User: What is the target, and where is its site?

Expert: It is a Nitrosopumilus output domain-containing protein from the TACK group of archaea, or possibly one domain of it. The site is largely helical, with adjoining loops, and mixes charged residues with tyrosines. Every structure and binding effect here is computed, not measured.

User: The binder is an antibody Fv, and these are the sequences.

Target: MENYTVKRALVAVIIERTLNEFGKAEYREVENRLESEYGIYFTDCLENPEYFKRVIQDIYGNAHKQILEKINDYLGELREQKDYSDFIKILEHTN

Starting design: VH: QVQLVESGGGVVKPGGSLRVSCVVSGFTLSSALMHWVRQAPGKGLEWVSSIARKGDLKNYAESVKGRFTISRDNAKNSLYLQMNSLRAEDTAVYYCARHYSLDGTVHVMDPWGQGTLVTVSS VL: QAVVTQPPSVSGAPGQRVIISCTGSGSDIFARADVHWYQQLPGTAPKLLIYGNSYRASGVPDRFSGSKSGTSASLAITGLQAEDEADYYCQSRGEFPRRVFGGGTKLTVL

This is the structural model for those sequences.
Amino acid sequence: MENYTVKRALVAVIIERTLNEFGKAEYREVENRLESEYGIYFTDCLENPEYFKRVIQDIYGNAHKQILEKINDYLGELREQKDYSDFIKILEHTN
Amino acid sequence: QVQLVESGGGVVKPGGSLRVSCVVSGFTLSSALMHWVRQAPGKGLEWVSSIARKGDLKNYAESVKGRFTISRDNAKNSLYLQMNSLRAEDTAVYYCARHYSLDGTVHVMDPWGQGTLVTVSS
Amino acid sequence: QAVVTQPPSVSGAPGQRVIISCTGSGSDIFARADVHWYQQLPGTAPKLLIYGNSYRASGVPDRFSGSKSGTSASLAITGLQAEDEADYYCQSRGEFPRRVFGGGTKLTVL
Repeated sequence: MENYTVKRALVAVIIERTLNEFGKAEYREVENRLESEYGIYFTDCLENPEYFKRVIQDIYGNAHKQILEKINDYLGELREQKDYSDFIKILEHTN
Repeated sequence: QVQLVESGGGVVKPGGSLRVSCVVSGFTLSSALMHWVRQAPGKGLEWVSSIARKGDLKNYAESVKGRFTISRDNAKNSLYLQMNSLRAEDTAVYYCARHYSLDGTVHVMDPWGQGTLVTVSS
Repeated sequence: QAVVTQPPSVSGAPGQRVIISCTGSGSDIFARADVHWYQQLPGTAPKLLIYGNSYRASGVPDRFSGSKSGTSASLAITGLQAEDEADYYCQSRGEFPRRVFGGGTKLTVL
């Protein structure tokens, strides 16, 4: 409960902070698209990275890479923990 | 006029299998995440399963995971629930429901179909 | 695990006010989530009544109202009418991927 619940909350905060820095309108569109397409909230993105990635790719196009870079920057040293590194690895995977 | 119509309910023995269907009209199925919700006779509503617009994410209640499979055929405007290894506690009316965005931000189940009865009886 | 609780039944005479409660426990998710209400008339499918804690669905009279504070949500029905006799369900979210309904409340109009 403790560690994973904290990790879920932290990832949600990082995502929200990152998206708001790129624009409030786009932040709201990501939020709405996650729920309408997948039934996912920002607090669910740690365990659903592929679906988060699909939404940001669709909304931001090539600029989604800048989103990922900022998320990676905010995670910082936390990336050394497996759950965060697995999350980022999936987001950075090119299809 | 949006309509959801379930079919395929019936009587099966424990351990048996059954597939129920939901045919939609008045909207394009591919535009909507869909739910199955069930109601045992005289009991309350229980969420069973959901499927993303493209079918690339499927979710299940713990009570049915591994036994039920949700699927969709967007070209036929049809949603399915394959139910295997049925148990007495699976006896219920099975409803399909559309995941719908109200006011652009709030998501509800609207509308619901009329339901189809599945009875698991020895 | 998130649990949502409703009284099994409530009753009132025509013209009176009744309140149906919806209480979340077992998680703090309910406090952060919207609550929706569905009406199920006898022998029919559920129908959306209140969404987003307090907004009435299209065609729902203003004598139906919803509210939410913390771990508790309420559906109030004023000017009670015989046609209000139905089962009422609140719905919220639980731990992903769960959608959680209350147990339902049977409203009887005396």

Expert: Numbering runs sequentially along each chain. H: marks the heavy chain, L: the light chain, and unprefixed residues are the target's. Each variant is built on and compared with the incumbent, the best design so far.

User: Does H:G104A favour binding or disfavour it?

Expert: The prediction disfavours it. The CDR-H3 glycine's backbone hydrogen-bonds to N32, whereas alanine only grazes that residue. H:R53 also loses a hydrogen bond to the S36 backbone.

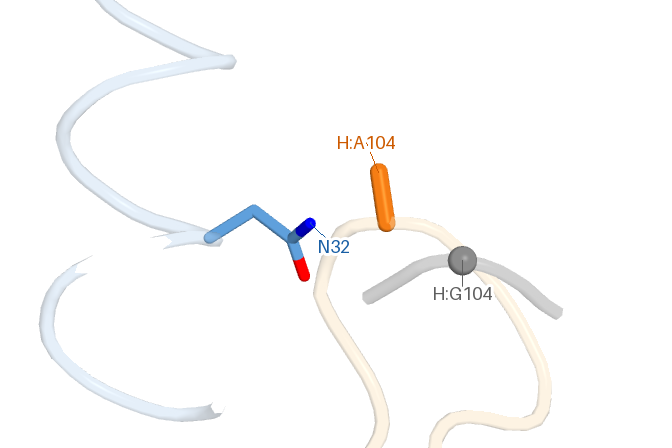
H:G104A beside N32, with the old side chain gray, the new one orange and target residues blue. Dashes in these pictures mark polar contacts in a single prediction; the description keeps to bonds found in a majority of the models.

User: Would ordering L:F96K give me a better binder?

Expert: Yes, a better predicted binder, and the new incumbent. Yet lysine keeps none of the CDR-L3 phenylalanine's packing on I40, D44, E47 and N48. Elsewhere, L:R32 gains a salt bridge with E16 and L:R99 meets G39, while CDR-H2 loses bonds to S36 and Y38. The benefit may be indirect.

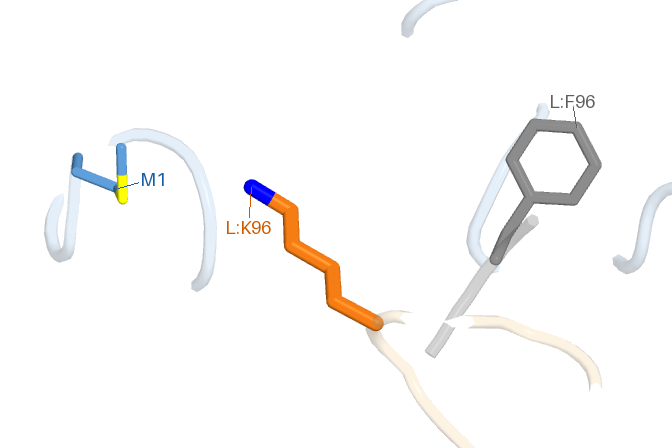
L:F96K with M1, the old binder laid onto the new pose.

User: Is H:L33A+H:G104V predicted to strengthen or weaken binding?

Expert: To weaken it greatly. No reliable pose emerges. The pair shortens the CDR-H1 leucine resting on Y38 and replaces the glycine bonded to N32, and either could be responsible.

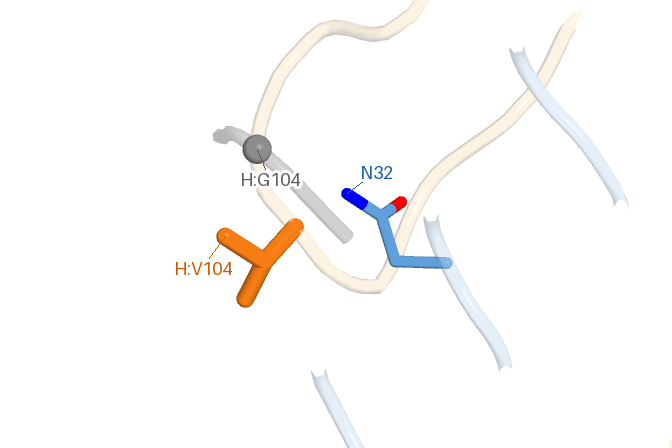
H:G104V near N32, the variant laid onto the earlier design's pose.

User: Any binding penalty from H:D56G?

Expert: Yes, a predicted penalty. This CDR-H2 position keeps its backbone hydrogen bond to Y51 but stops packing against it, suggesting that the side chain contributes too.

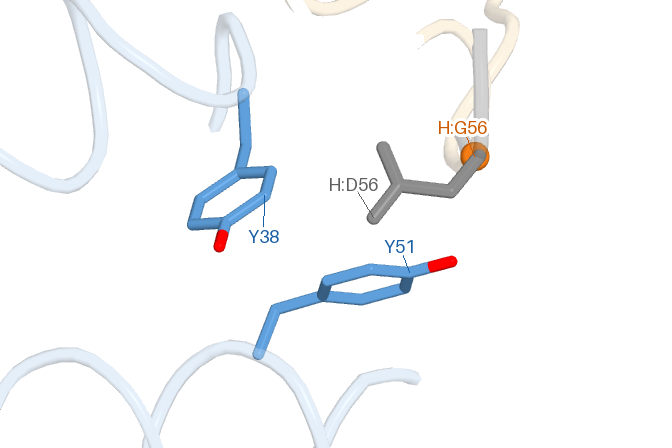
H:D56G with Y38 and Y51.

User: After H:H107G+L:R98L, does binding go down?

Expert: Yes, far down in the model. In CDR-H3, histidine's bond to N32 and packing on E35 and S36 give way to a backbone bond to E35. In CDR-L3, arginine lies against I40 and Y41 and salt-bridges D44, while uncharged leucine only skims that area. Both losses plausibly matter.

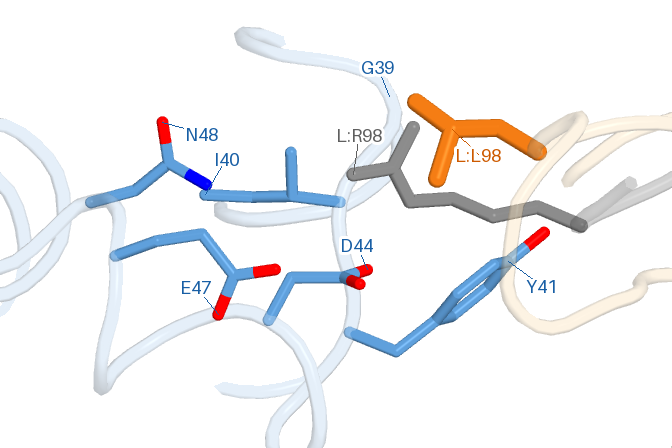
L:R98L with I40, Y41 and D44.

User: Assume H:R53I+H:H107F+L:P97G were introduced. Is binding predicted to drop?

Expert: No, it is predicted to rise, and all three are carried forward. In CDR-H2, isoleucine trades arginine's salt bridge with E37 for a backbone-to-backbone hydrogen bond, still packing there. Phenylalanine loses histidine's bond to N32 but covers E35 and S36. Glycine, replacing a proline without steady contact, bonds to D44 through its backbone, as L:K96 now does. A more flexible CDR-L3 may help, but no mutation can be credited alone.

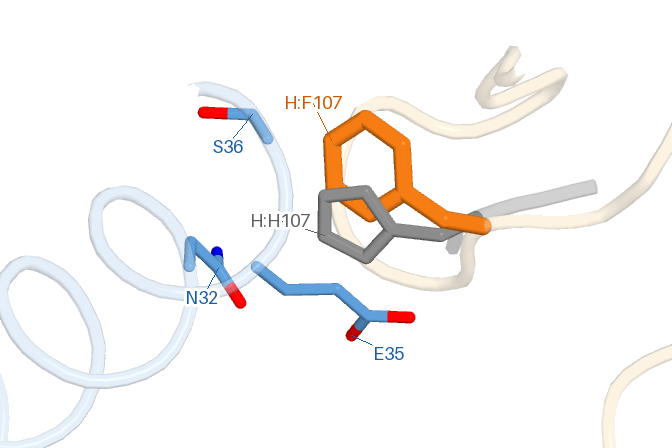
H:H107F with N32, E35 and S36.

User: Does H:K54R favour binding or disfavour it?

Expert: The prediction favours it, making this the incumbent. The CDR-H2 lysine has no lasting contact, while arginine salt-bridges E37 and hydrogen-bonds to Y38. Its longer, forked side chain apparently gains enough to offset the like charge of the target's nearby R54 and the loss of L:G97's bond to D44.

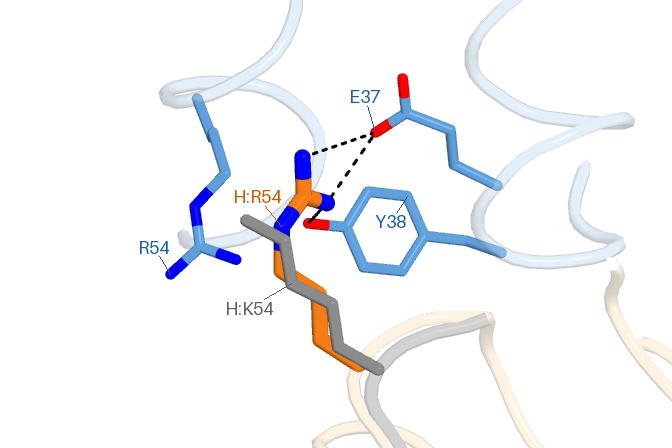
H:K54R with the target's E37, Y38 and R54.

User: Would ordering H:L57Q give me a better binder?

Expert: No, a far worse one, by prediction. Leucine in CDR-H2 packs against both Y38 and Y51. Glutamine retains Y51 and even hydrogen-bonds to it, but loses Y38. These aromatic rings seem to prefer a hydrophobic partner.

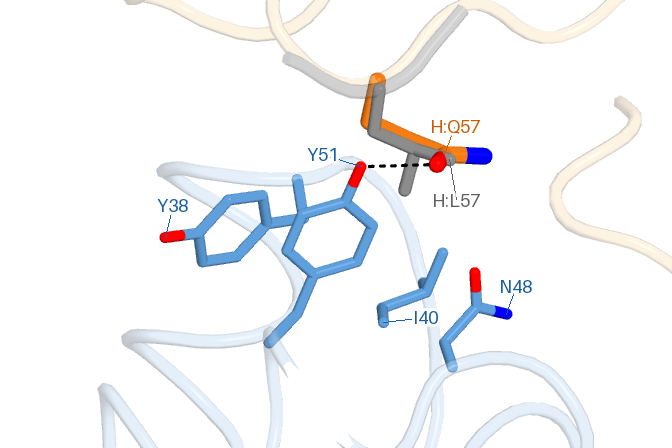
H:L57Q with Y38 and Y51.

User: Is L:E95D predicted to strengthen or weaken binding?

Expert: Neither; predicted binding stays about the same, and the incumbent stands. Both acids only brush R8 and D44 from CDR-L3, so shortening the side chain changes little.

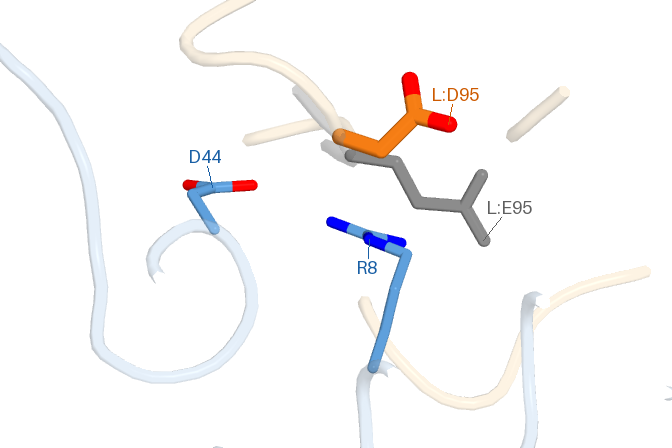
L:E95D with R8 and D44.

User: Any binding penalty from H:R54M?

Expert: Yes, the model gives a penalty. Methionine is long but uncharged, and loses both the E37 salt bridge and the Y38 hydrogen bond. Length alone appears insufficient.

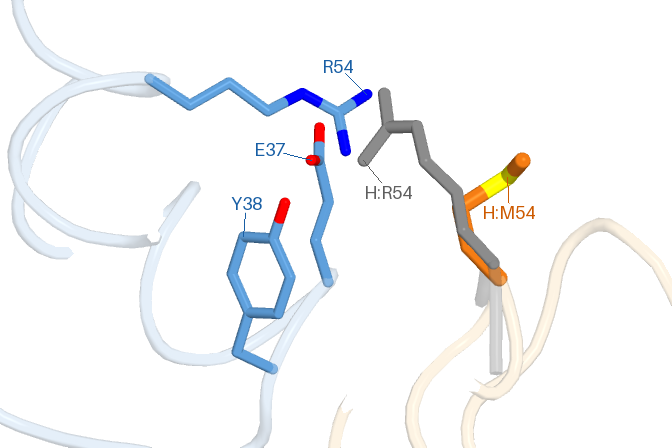
H:R54M with the target's E37, Y38 and R54.

User: After H:L33H+H:I53L+H:F107V, does binding go down?

Expert: Yes, predicted binding falls steeply, and the pose becomes uncertain. The trio alters the packing partners of Y38, of E37, and of N32, E35 and S36. Without a dependable structure, the contacts cannot explain the fall.

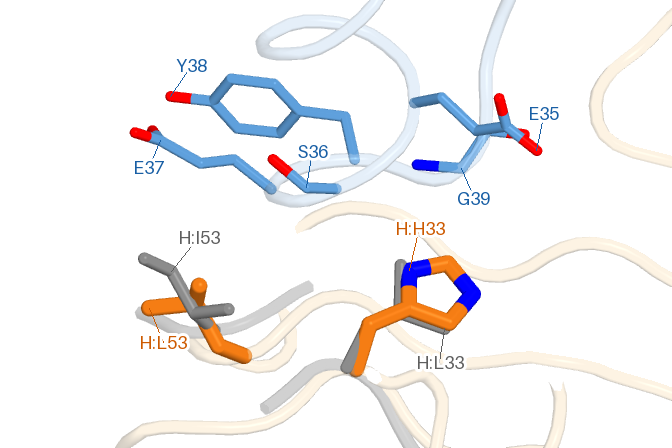
H:L33H+H:I53L with E37 and Y38.

User: Assume H:I53K+H:R54Y were introduced. Is binding predicted to drop?

Expert: Yes, predicted to drop sharply. Lysine still rests on E37 but lacks isoleucine's backbone bond, and tyrosine keeps neither of arginine's links to E37 and Y38. New bonds to E35 from H:H99, L:R93 and L:R99 apparently cannot compensate.

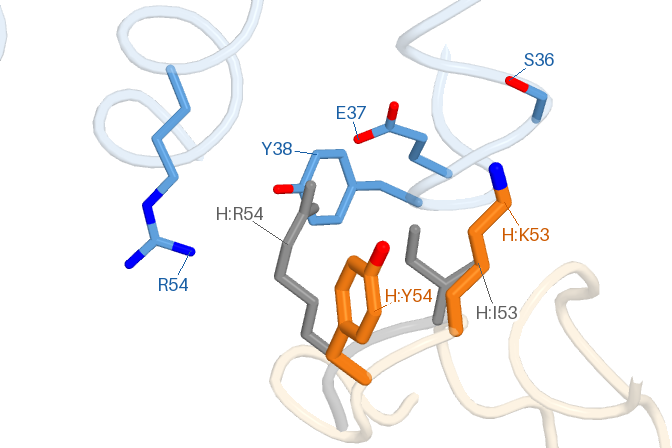
H:I53K+H:R54Y with E37 and Y38.

User: Does L:R93L favour binding or disfavour it?

Expert: The prediction disfavours it. Both side chains pack on Y41 from CDR-L3, so the contacts leave this unexplained. Arginine's positive charge may suit the acidic surface.

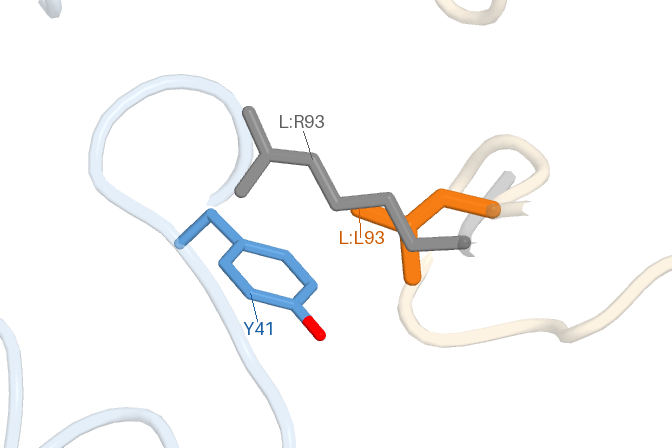
L:R93L with Y41.

User: Would ordering H:S101K+L:K96F give me a better binder?

Expert: Yes, a better predicted binder, which becomes the incumbent. The CDR-H3 lysine just reaches N32, where serine has no steady contact. The restored phenylalanine keeps the backbone bond to D44 and adds packing on R8 and E47, while H:H99 and L:R99 gain bonds to E35. Phenylalanine may sit differently now that its neighbour is glycine, though the two mutations' effects cannot be separated.

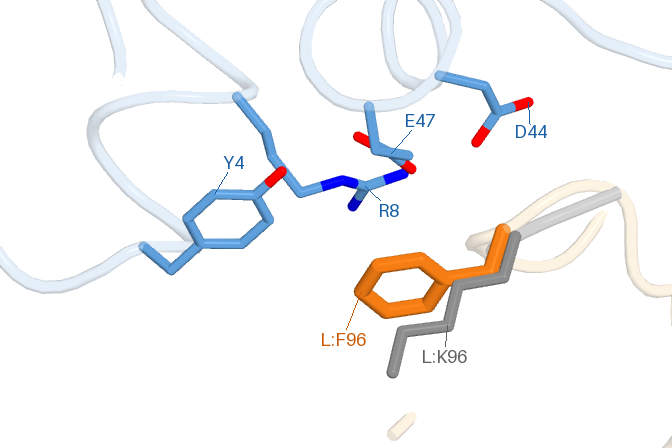
L:K96F with R8, D44 and E47.

User: Is H:R54E+H:F107N+L:F96H predicted to strengthen or weaken binding?

Expert: To weaken it greatly. Glutamate loses arginine's bonds to E37 and Y38, and probably repels E37. Asparagine hydrogen-bonds to E35 but gives up packing on N32, and histidine swaps packing on E47 for a hydrogen bond. H:H99 and L:R99 each lose a bond to E35. The charge reversal is a suspect, but is not isolated.

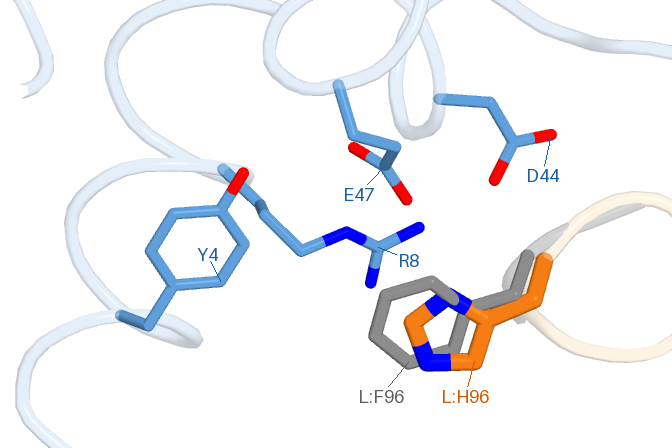
L:F96H with R8, D44 and E47.

User: Any binding penalty from H:N59G?

Expert: None predicted, and no bonus either, so the incumbent stays. The CDR-H2 asparagine only grazes Y38 and I40, and glycine has no steady contact. H:R54's bond to Y38 and the E35 bonds from H:H99 and L:R99 also vanish, so they may be dispensable.

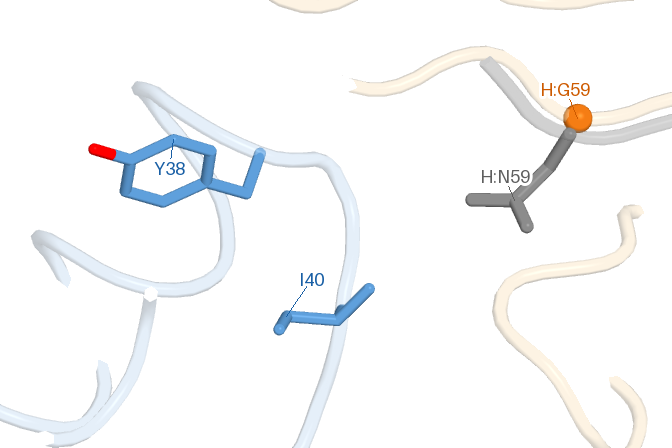
H:N59G with Y38 and I40.

User: After H:G104N, does binding go down?

Expert: No, predicted binding stays about level, and the incumbent remains. Asparagine loses glycine's backbone bond to N32 and makes no lasting contact. That bond therefore seems inessential here, and may not explain alanine's penalty in the starting design.

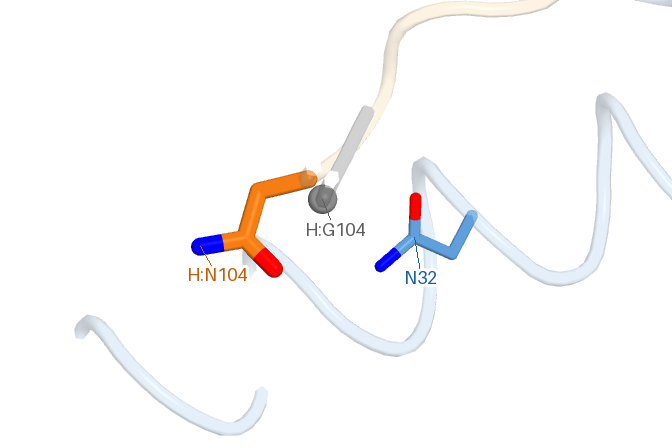
H:G104N with N32.

User: Which design is best overall?

Expert: The incumbent, carrying H:R53I+H:K54R+H:S101K+H:H107F+L:P97G, with L:F96 restored. It is predicted to bind far better than the start, with a confidently modelled interface.

Final design: VH: QVQLVESGGGVVKPGGSLRVSCVVSGFTLSSALMHWVRQAPGKGLEWVSSIAIRGDLKNYAESVKGRFTISRDNAKNSLYLQMNSLRAEDTAVYYCARHYKLDGTVFVMDPWGQGTLVTVSS VL: QAVVTQPPSVSGAPGQRVIISCTGSGSDIFARADVHWYQQLPGTAPKLLIYGNSYRASGVPDRFSGSKSGTSASLAITGLQAEDEADYYCQSRGEFGRRVFGGGTKLTVL

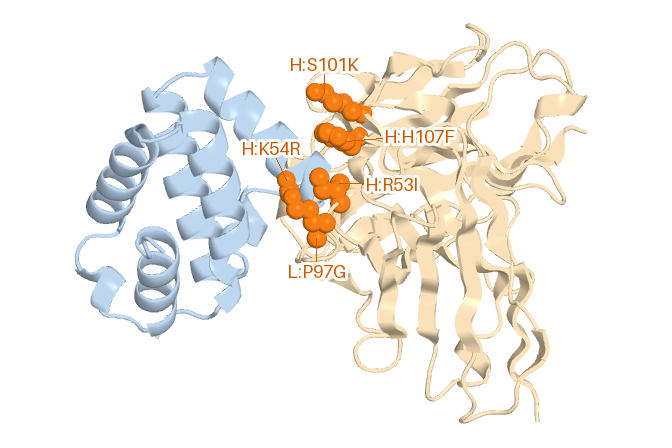
The whole final complex, with the target pale blue, the binder pale orange and side chains that differ from the start as orange spheres.

User: What does this target want from a binder?

Expert: The predictions favour a close CDR-H2 fit over E37, Y38 and Y51. The clearest preferences are arginine at H:54 to pair with E37, hydrophobic leucine at H:57 against both tyrosines, and aspartate over glycine at H:56. They also favour L:R93 over leucine against Y41.

Evidence from combined mutations is less certain. It supports H:L33 on Y38, H:I53 along E37, the aromatic H:F107 over N32, E35 and S36, and L:F96, L:G97 and L:R98 around D44. H:59 and L:95 tolerate the changes tried, and H:104 gives mixed results.

The predictions argue against replacing H:R54 with neutral or acidic residues, shrinking H:33 or H:107, and trading hydrophobic packing on Y38 for a polar contact.